# Substitutions in an antibody Fv against holo-[acyl-carrier-protein] synthase

The target was holo-[acyl-carrier-protein] synthase from Paenibacillaceae.

Target sequence: MIIGIGLDVVEMERMARLLAGDTGRKFAERVLTAAELVHYAGMQPRRAVEFAAGRFAAKEAVVKAFGCGIGATVGFRDIELLPDPSGRPMCRLGADAWERLGLPEAGHSIHVAITHERKLAAATAIVETVNAG

Starting Fv, numbered sequentially along each chain: VH: EVQLQQSGPELVQPGASVKISCKTSGYTGTLQLIHWVKQSHGKSLEWIGGIVQALGAKSYKQSFKDKATLTVDKSSSTAYMELNSLTSEDSAVYYCATTSFEYWGQGTLVTVSA VL: DILLTQSPAILSVSPGERVSFSCRASQSINDDLHWFQQRINGSPRLLIEYASERASGIPSRFSGSGSGTDFTLTINSVESEDIADYYCQQTLVISYTFGSGTKLEIK

In silico complex, binder last:
Amino acid sequence: MIIGIGLDVVEMERMARLLAGDTGRKFAERVLTAAELVHYAGMQPRRAVEFAAGRFAAKEAVVKAFGCGIGATVGFRDIELLPDPSGRPMCRLGADAWERLGLPEAGHSIHVAITHERKLAAATAIVETVNAG
Amino acid sequence: EVQLQQSGPELVQPGASVKISCKTSGYTGTLQLIHWVKQSHGKSLEWIGGIVQALGAKSYKQSFKDKATLTVDKSSSTAYMELNSLTSEDSAVYYCATTSFEYWGQGTLVTVSA
Amino acid sequence: DILLTQSPAILSVSPGERVSFSCRASQSINDDLHWFQQRINGSPRLLIEYASERASGIPSRFSGSGSGTDFTLTINSVESEDIADYYCQQTLVISYTFGSGTKLEIK
């Protein structure tokens, strides 16, 4: 059963300006997990902007699907999006965030899709309950 | 010019630990990433993990999470990798490399004696 | 992990010949595929990044092509100094992976 859906869109030029400025390092630190940040740091600048924009949009979409915003219940770094073996973004939510949401991880599935064009990054998220078995 | 200087060869006994250093000079980027790579004799290269020197953020290949520990000393521009509980399978040359793998250290030979 | 399969394991060619190295990914990695050269007793040296972009200082006889799952490194006219092992690497997915390598020998 689907319990939520979220969508977010991020302007590439705005993201590029945020990352290029004096506070770009701090912005990346707030938004990206350690594993995401290692990956981000190794990218060429144009690819890094796409990655950061996609992850930002996806994390916003995830919290919208849960019916909340980025904040004390679910922060940016509670959400980790890394490719699965098929290359699709796999979303993992930290155990403490599941606890603060009052939801069991084992009974839920988070699905995320990310796309980007020259001007925009967009992401959608679906949260559903799953039956054991 | 960017240079990575690694510590010298290590001959160690099984069960011991070893700590390899990688000192960077000539790098001017804001987010310096140091990768660590293993190469066993006659075999391919295996990514161990990476650490963002300015931030200390790090990520490991799953098979190395309990084997390797990455750290940095920002004041000396030196990254470190510690390998624990050494076995003969850990005998290899270990490299450090920069951000896009564009510069590599000379390698550090670790030999775990029987 | 993304498996990178390199073939053949050994290439044996004469000086001046054109040679191609194959790298096949177990899933699409877009163009996040890089090529390295390693001479005997040497460190790896970046040749090609993002499938086709020659790294700084790399001779024009080296070129790369491909996207998705199938990638090729080409040396247009092999020189004796090109004797080495050649590796491909993907950086689309953490953990990063390297191919098994192809050894280039000169007859």

All structures and effects on binding described here were computed, so they are plausible estimates rather than measurements.

## Design 1: VH T30A/L33I/G50S

In the starting Fv, VH Leu33 rested against target Val38 and Ala41, while VH Thr30 and Gly50 grazed target Arg25 and Val38, respectively. Relative to this parent sequence, VH T30A/L33I/G50S was predicted to strongly disfavor complex formation. No reliable binding pose emerged. A branch near the backbone at VH 33, or an added side chain at VH 50, may have crowded the target helix.

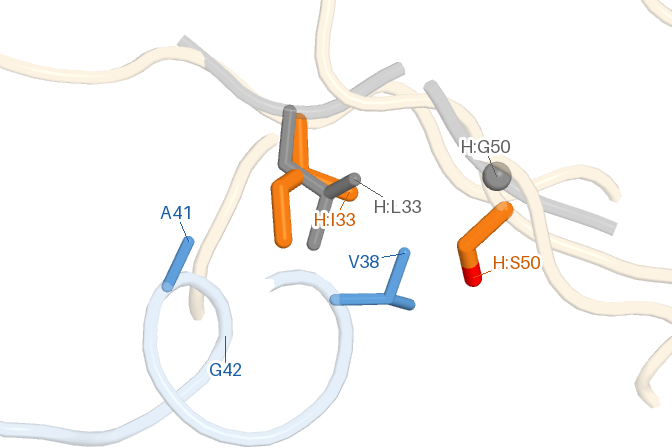
VH L33I/G50S near target Val38, Ala41 and Gly42, with old side chains in gray, new ones in orange and target residues in blue. Each close-up shows one of several predicted models, with close polar atoms joined by dashes; some don't hold up in repeat predictions, and the text doesn't count them.

## Design 2: VH L33F/S59Q and VL I94G

This design replaced VH Leu33 again, along with VH Ser59, which lay against target Ala35 and Val38, and VL Ile94, which met target His39. The predicted consequence for complex formation was a large loss, and the Fv could not be placed with confidence. Larger side chains may have fitted poorly around target Val38, while glycine removed a nonpolar surface beside target His39.

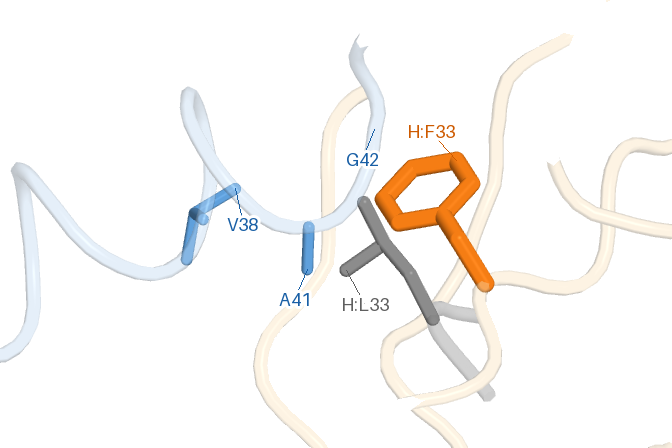
VH L33F beside target Val38, Ala41 and Gly42.

## Design 3: VH L55F and VL Y50K

Before these substitutions, VH Leu55 contacted target Glu29 and Leu37, and VL Tyr50 lay against target Gln44 and Arg47. The modelled interface was far worse than that of the parent sequence, with no dependable pose. Lysine would have brought positive charge near target Arg47, and phenylalanine may have been too bulky, but the two effects could not be separated.

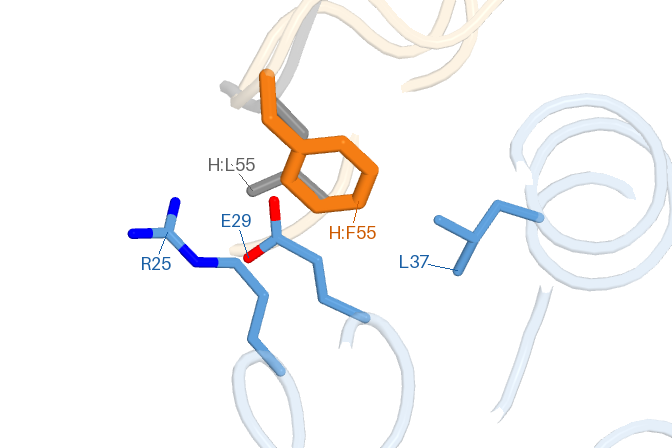
VH L55F with target Arg25, Glu29 and Leu37.

## Design 4: VH A54S/L55A

VH Ala54 only brushed target Arg25, while its neighbor VH Leu55 leaned on target Glu29 and Leu37. With VH A54S/L55A in place, predicted binding rose, and this design became the parent sequence.

VH Ser54 formed a hydrogen bond to target Glu29, which VH Ala55 still touched. VH Val52 also gained contact with target Leu37, and VL Ile94 with target Val38. A hydroxyl suits a carboxylate, and trimming the leucine perhaps let the loop settle closer, though neither substitution was tried alone.

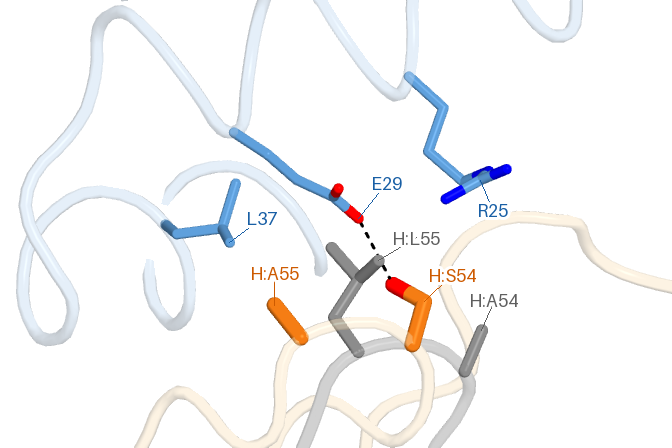
VH A54S/L55A with target Arg25, Glu29 and Leu37.

## Design 5: VH V52W and VL E49A

VH Val52 now sat against target Leu37 and Val38, whereas the framework residue VL Glu49 scarcely reached target Gln44. VH V52W with VL E49A was predicted to weaken binding greatly. The complex had no convincing arrangement, possibly because tryptophan could not fit where valine had met the helix.

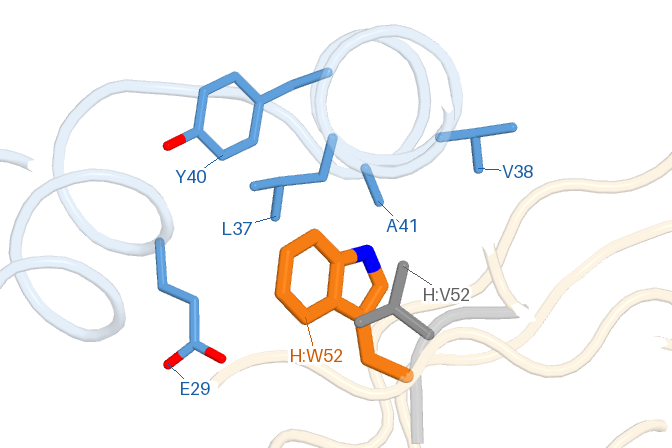
VH V52W among target Glu29, Leu37, Val38, Tyr40 and Ala41.

## Design 6: VH T30E and VL Y50T

VH Thr30 lay at the fringe, by target Arg25. VL Tyr50 rested on target Gln44 and Arg47 and, in this parent sequence, hydrogen-bonded to the Gln44 backbone. The variant carrying VH T30E and VL Y50T was expected to bind much worse.

VH Glu30 formed no salt bridge with target Arg25, and VL Thr50 kept no stable target contact. Threonine was probably too short to replace the aromatic ring.

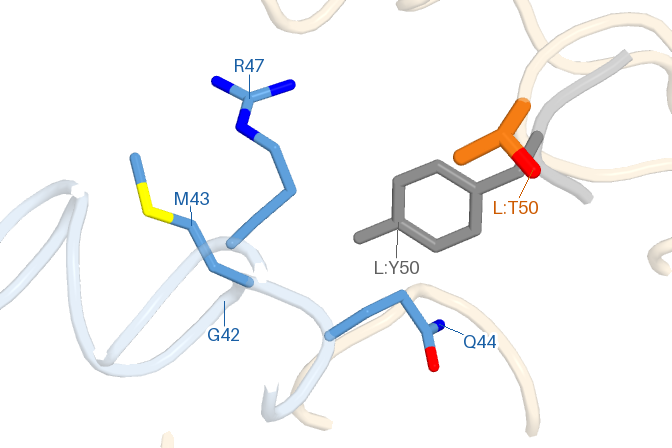
VL Y50T near target Gly42, Met43, Gln44 and Arg47.

## Design 7: VH V52I and VL Y50L/Y96F

VH Val52 contacted target Leu37 and Val38, VL Tyr50 engaged target Gln44 and Arg47, and VL Tyr96 both touched and hydrogen-bonded to target His39. Relative to the parent sequence, replacing all three seemed to disfavor complex formation in the prediction.

VH Ile52 preserved the valine's contacts, but VL Leu50 kept only its packing against target Gln44. VL Phe96 met target His39 and Gly42 without a hydrogen bond, and the bond from VH Ser54 to target Glu29 also disappeared. These polar losses apparently outweighed gains that included a salt bridge between VL Asp31 and target Arg46.

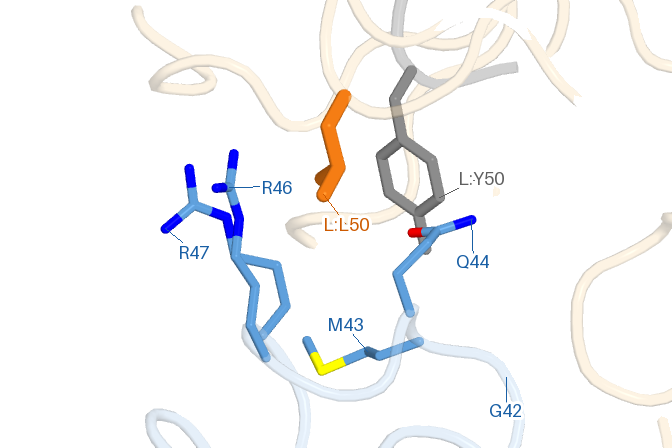
VL Y50L near target Gly42, Met43, Gln44, Arg46 and Arg47.

## Design 8: VH A55F and VL Y50S/L92N

Here VL Tyr50 was replaced together with VH Ala55, which touched target Glu29, and VL Leu92, whose backbone hydrogen-bonded to target His39. The computed result for complex formation was a large loss. No trustworthy pose remained to inspect, but the design repeated two suspected liabilities, bulk at VH 55 and removal of the ring at VL 50.

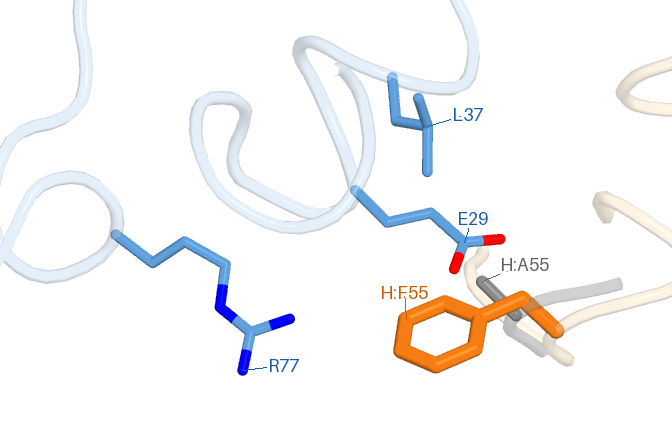
VH A55F with target Glu29, Leu37 and Arg77.

## Design 9: VH T30V and VL D31N/Y96F

Of the residues replaced, VH Thr30 grazed target Arg25, VL Asp31 formed a salt bridge with target Arg47, and VL Tyr96 hydrogen-bonded to target His39. The predicted interface was worse than that of the parent sequence.

VH Val30 made fuller contact with target Arg25, but VL Asn31 offered target Arg47 only a neutral hydrogen bond. VL Phe96 still touched target His39 without bonding to it, although the VL Thr91 backbone gained such a bond. Losing the charge, the hydroxyl or both probably accounted for the decline.

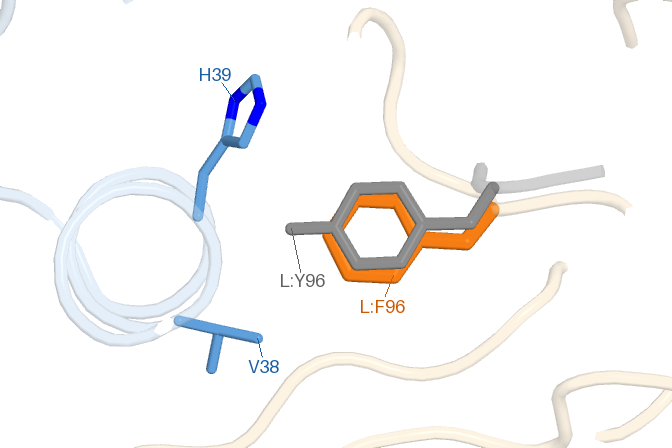
VL Y96F beside target Val38 and His39.

## Design 10: VH A55G and VL D31I/Y96F

VH Ala55 touched target Glu29, while VL Asp31 and Tyr96 held target Arg47 and His39, respectively. With VH A55G and VL D31I/Y96F in place, predicted binding fell sharply, and the pose became uncertain. Isoleucine could not supply even the hydrogen bond that asparagine had offered, and glycine may have loosened the VH loop.

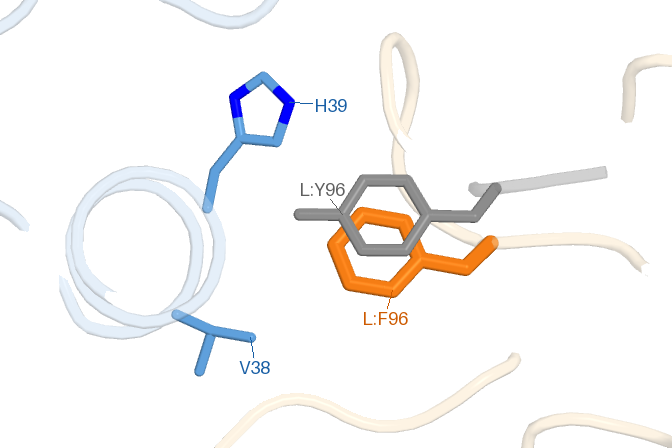
VL Y96F with target Val38 and His39.

## Design 11: VH K58T/T99N and VL N30G

VH Lys58 skimmed target Ala34, Ala35 and Val38, VH Thr99 skimmed target Ala41 and Gly42, and VL Asn30 had no persistent contact. VH K58T/T99N with VL N30G was predicted to strengthen binding greatly and gave the new parent sequence.

VH Asn99 hydrogen-bonded to the backbone of target Ala41, while VH Thr58 stayed marginal and VL Gly30 unengaged. VL Ile94 traded target Val38 for His39, and VL Leu92 lost its backbone bond to that histidine. The longer reach of the asparagine amide offered a plausible explanation, although indirect effects of the other substitutions could not be excluded.

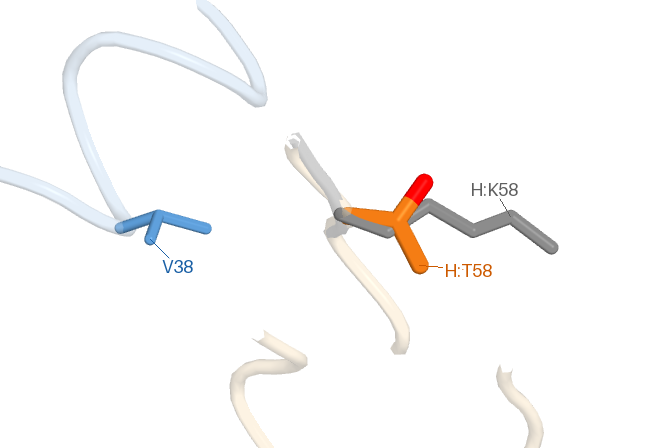
VH K58T beside target Val38.

## Design 12: VH V52F and VL Y50H

VH Val52 still lay against target Leu37 and Val38, and VL Tyr50 against target Gln44 and Arg47. The variant with VH V52F and VL Y50H was expected to bind far worse. As with tryptophan at VH 52, no well-defined complex emerged, suggesting too little room for an aromatic ring there, though the histidine may have contributed.

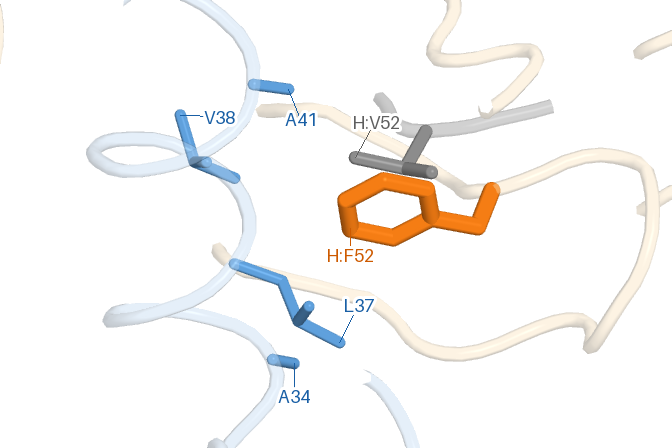
VH V52F among target Ala34, Leu37, Val38 and Ala41.

## Design 13: VH T30V and VL I94L

VH Thr30 lightly touched target Gly21 and Arg25, and VL Ile94 rested on target His39. Relative to the parent sequence, VH T30V with VL I94L seemed to leave predicted complex formation essentially unaffected, and it was not carried forward.

VH Val30 sat more closely against both target residues, VL Leu94 shifted to target Ala35, and VL Leu92 regained its backbone bond to target His39. Both substituted positions appeared to tolerate side chains of similar size.

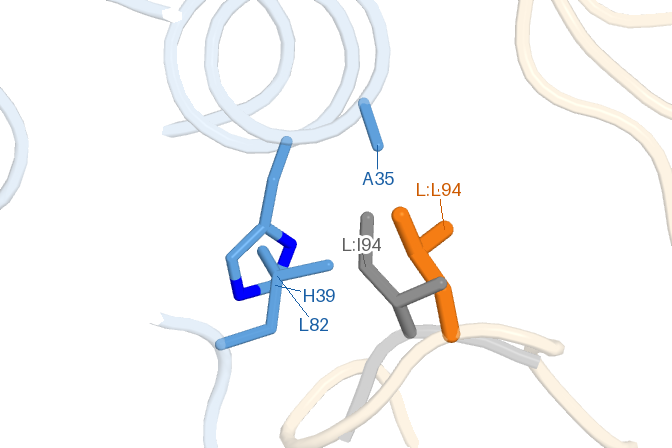
VL I94L with target Ala35, His39 and Leu82.

## Design 14: VL T91S/I94L

VL Thr91 and Ile94 both met target His39, the threonine only faintly. VL T91S/I94L made no appreciable difference to computed complex formation, so the parent sequence was retained.

Both new residues kept the old contacts, as might be expected of conservative substitutions. VL Leu92 recovered its backbone bond to target His39 while VL Glu53 lost its hydrogen bond to target Gln44, changes that may have offset each other.

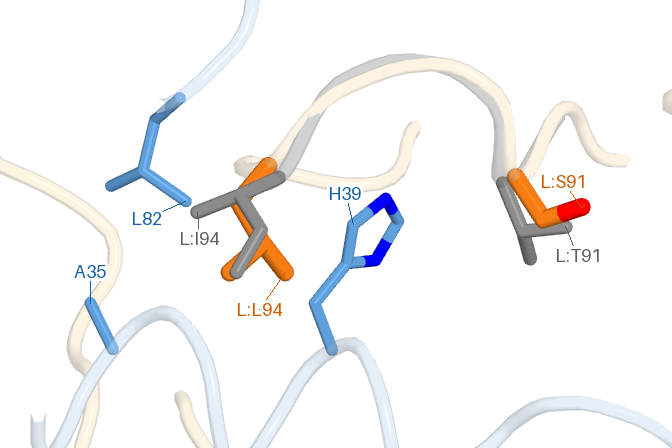
VL T91S/I94L with target Ala35, His39 and Leu82.

## Design 15: VH S100N and VL E49D/Y50H

Before substitution, VH Ser100 brushed target Gly42, VL Glu49 brushed target Gln44, and VL Tyr50 lay along target Gln44 and Arg47. The modelled interface was poorer than that of the parent sequence.

VH Asn100 remained peripheral. VL Asp49 and His50 both hydrogen-bonded to target Gln44, and the histidine kept the tyrosine's packing partners, but VL Glu53 lost its own bond to that glutamine. These contacts did not clearly explain the decline.

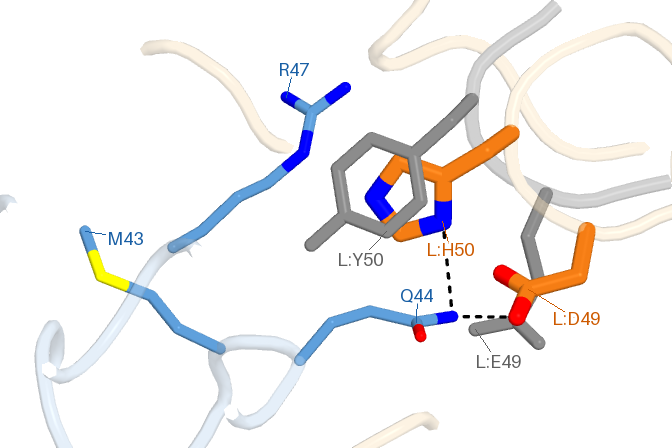
VL E49D/Y50H near target Met43, Gln44 and Arg47.

## Design 16: VH G56E and VL E53Q/L92H

VH Gly56 had no lasting target contact, VL Glu53 hydrogen-bonded to target Gln44, and VL Leu92 grazed target His39 and Pro83. With VH G56E and VL E53Q/L92H in place, predicted binding rose, and the design became the parent sequence.

VL Gln53 kept the hydrogen bond, which therefore needed no negative charge. VH Glu56 and VL His92 added no contacts, while VL Ile94 moved from target His39 to Val38. The source of the gain was not evident from the contacts.

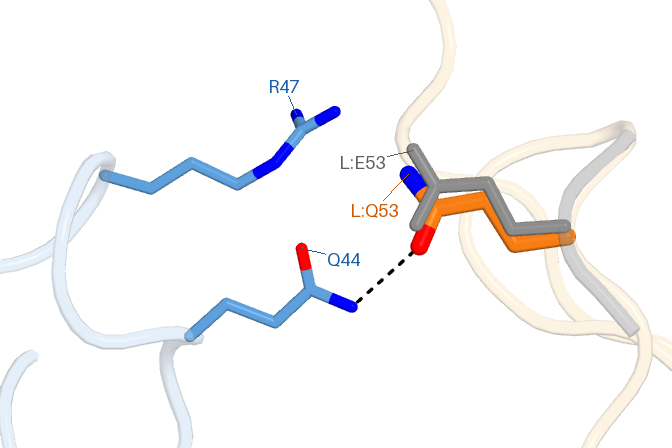
VL E53Q beside target Gln44 and Arg47.

## Design 17: VH G50N/S59Y/S100R

VH Gly50 and Ser100 just reached target Val38 and Gly42, respectively, and VH Ser59 sat against target Ala35 and Val38. VH G50N/S59Y/S100R was predicted to weaken binding severely.

VH Asn50 pressed against target Val38, VH Tyr59 retained the serine's partners, and VH Arg100 extended along target Gly42, Met43 and Gln44. However, VL Tyr96 lost both its hydrogen bond and its packing with target His39. The added bulk may have shifted the helix away from that tyrosine.

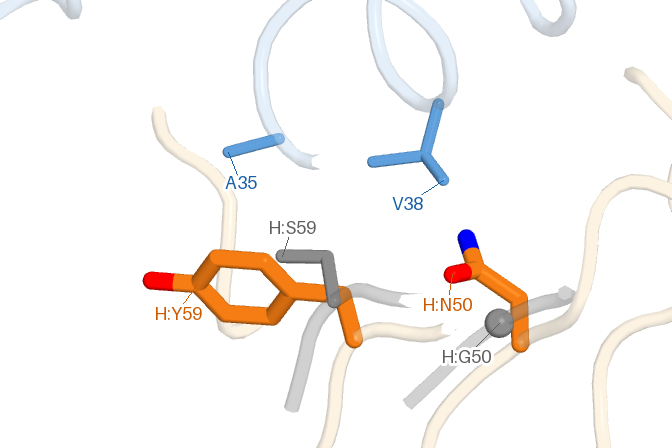
VH G50N/S59Y beside target Ala35 and Val38.

## The resulting Fv

Design 16 was the best overall and was predicted to bind far better than the starting Fv. It carried VH A54S/L55A/G56E/K58T/T99N and VL N30G/E53Q/L92H.

Final sequence: VH: EVQLQQSGPELVQPGASVKISCKTSGYTGTLQLIHWVKQSHGKSLEWIGGIVQSAEATSYKQSFKDKATLTVDKSSSTAYMELNSLTSEDSAVYYCATNSFEYWGQGTLVTVSA VL: DILLTQSPAILSVSPGERVSFSCRASQSIGDDLHWFQQRINGSPRLLIEYASQRASGIPSRFSGSGSGTDFTLTINSVESEDIADYYCQQTHVISYTFGSGTKLEIK

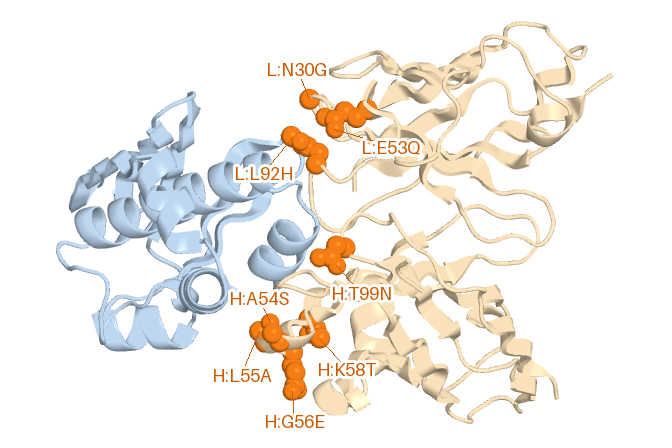
The whole final complex, with the target in pale blue, the binder in pale orange and side chains that differ from the start as orange spheres.

## What the predictions favored

Against the target helix bearing Leu37, Val38 and Ala41, the predictions favored aliphatic VH Leu33 and Val52, flanked by small VH Gly50 and Ser59. Compact polar side chains suited the edges, where VH Ser54, next to a small VH Ala55, bonded to target Glu29 and VH Asn99 to the backbone of target Ala41.

In VL, they favored Tyr50 against target Gln44 and Arg47, Tyr96 with its hydroxyl on target His39, and a hydrogen-bonding residue at 53 for target Gln44. Acidic VL Asp31 and Asp32 paired with target Arg47, although Asp32 was never varied. VL 94 accepted either isoleucine or leucine.

The predictions argued against aromatic rings at VH 33, 52 or 55, larger residues at VH 50 or 59, neutralizing VL Asp31, and replacing VL Tyr50 or Tyr96. Because substitutions always came in groups, these preferences remained inferences, best supported where a pattern recurred, as it did for the two tyrosines.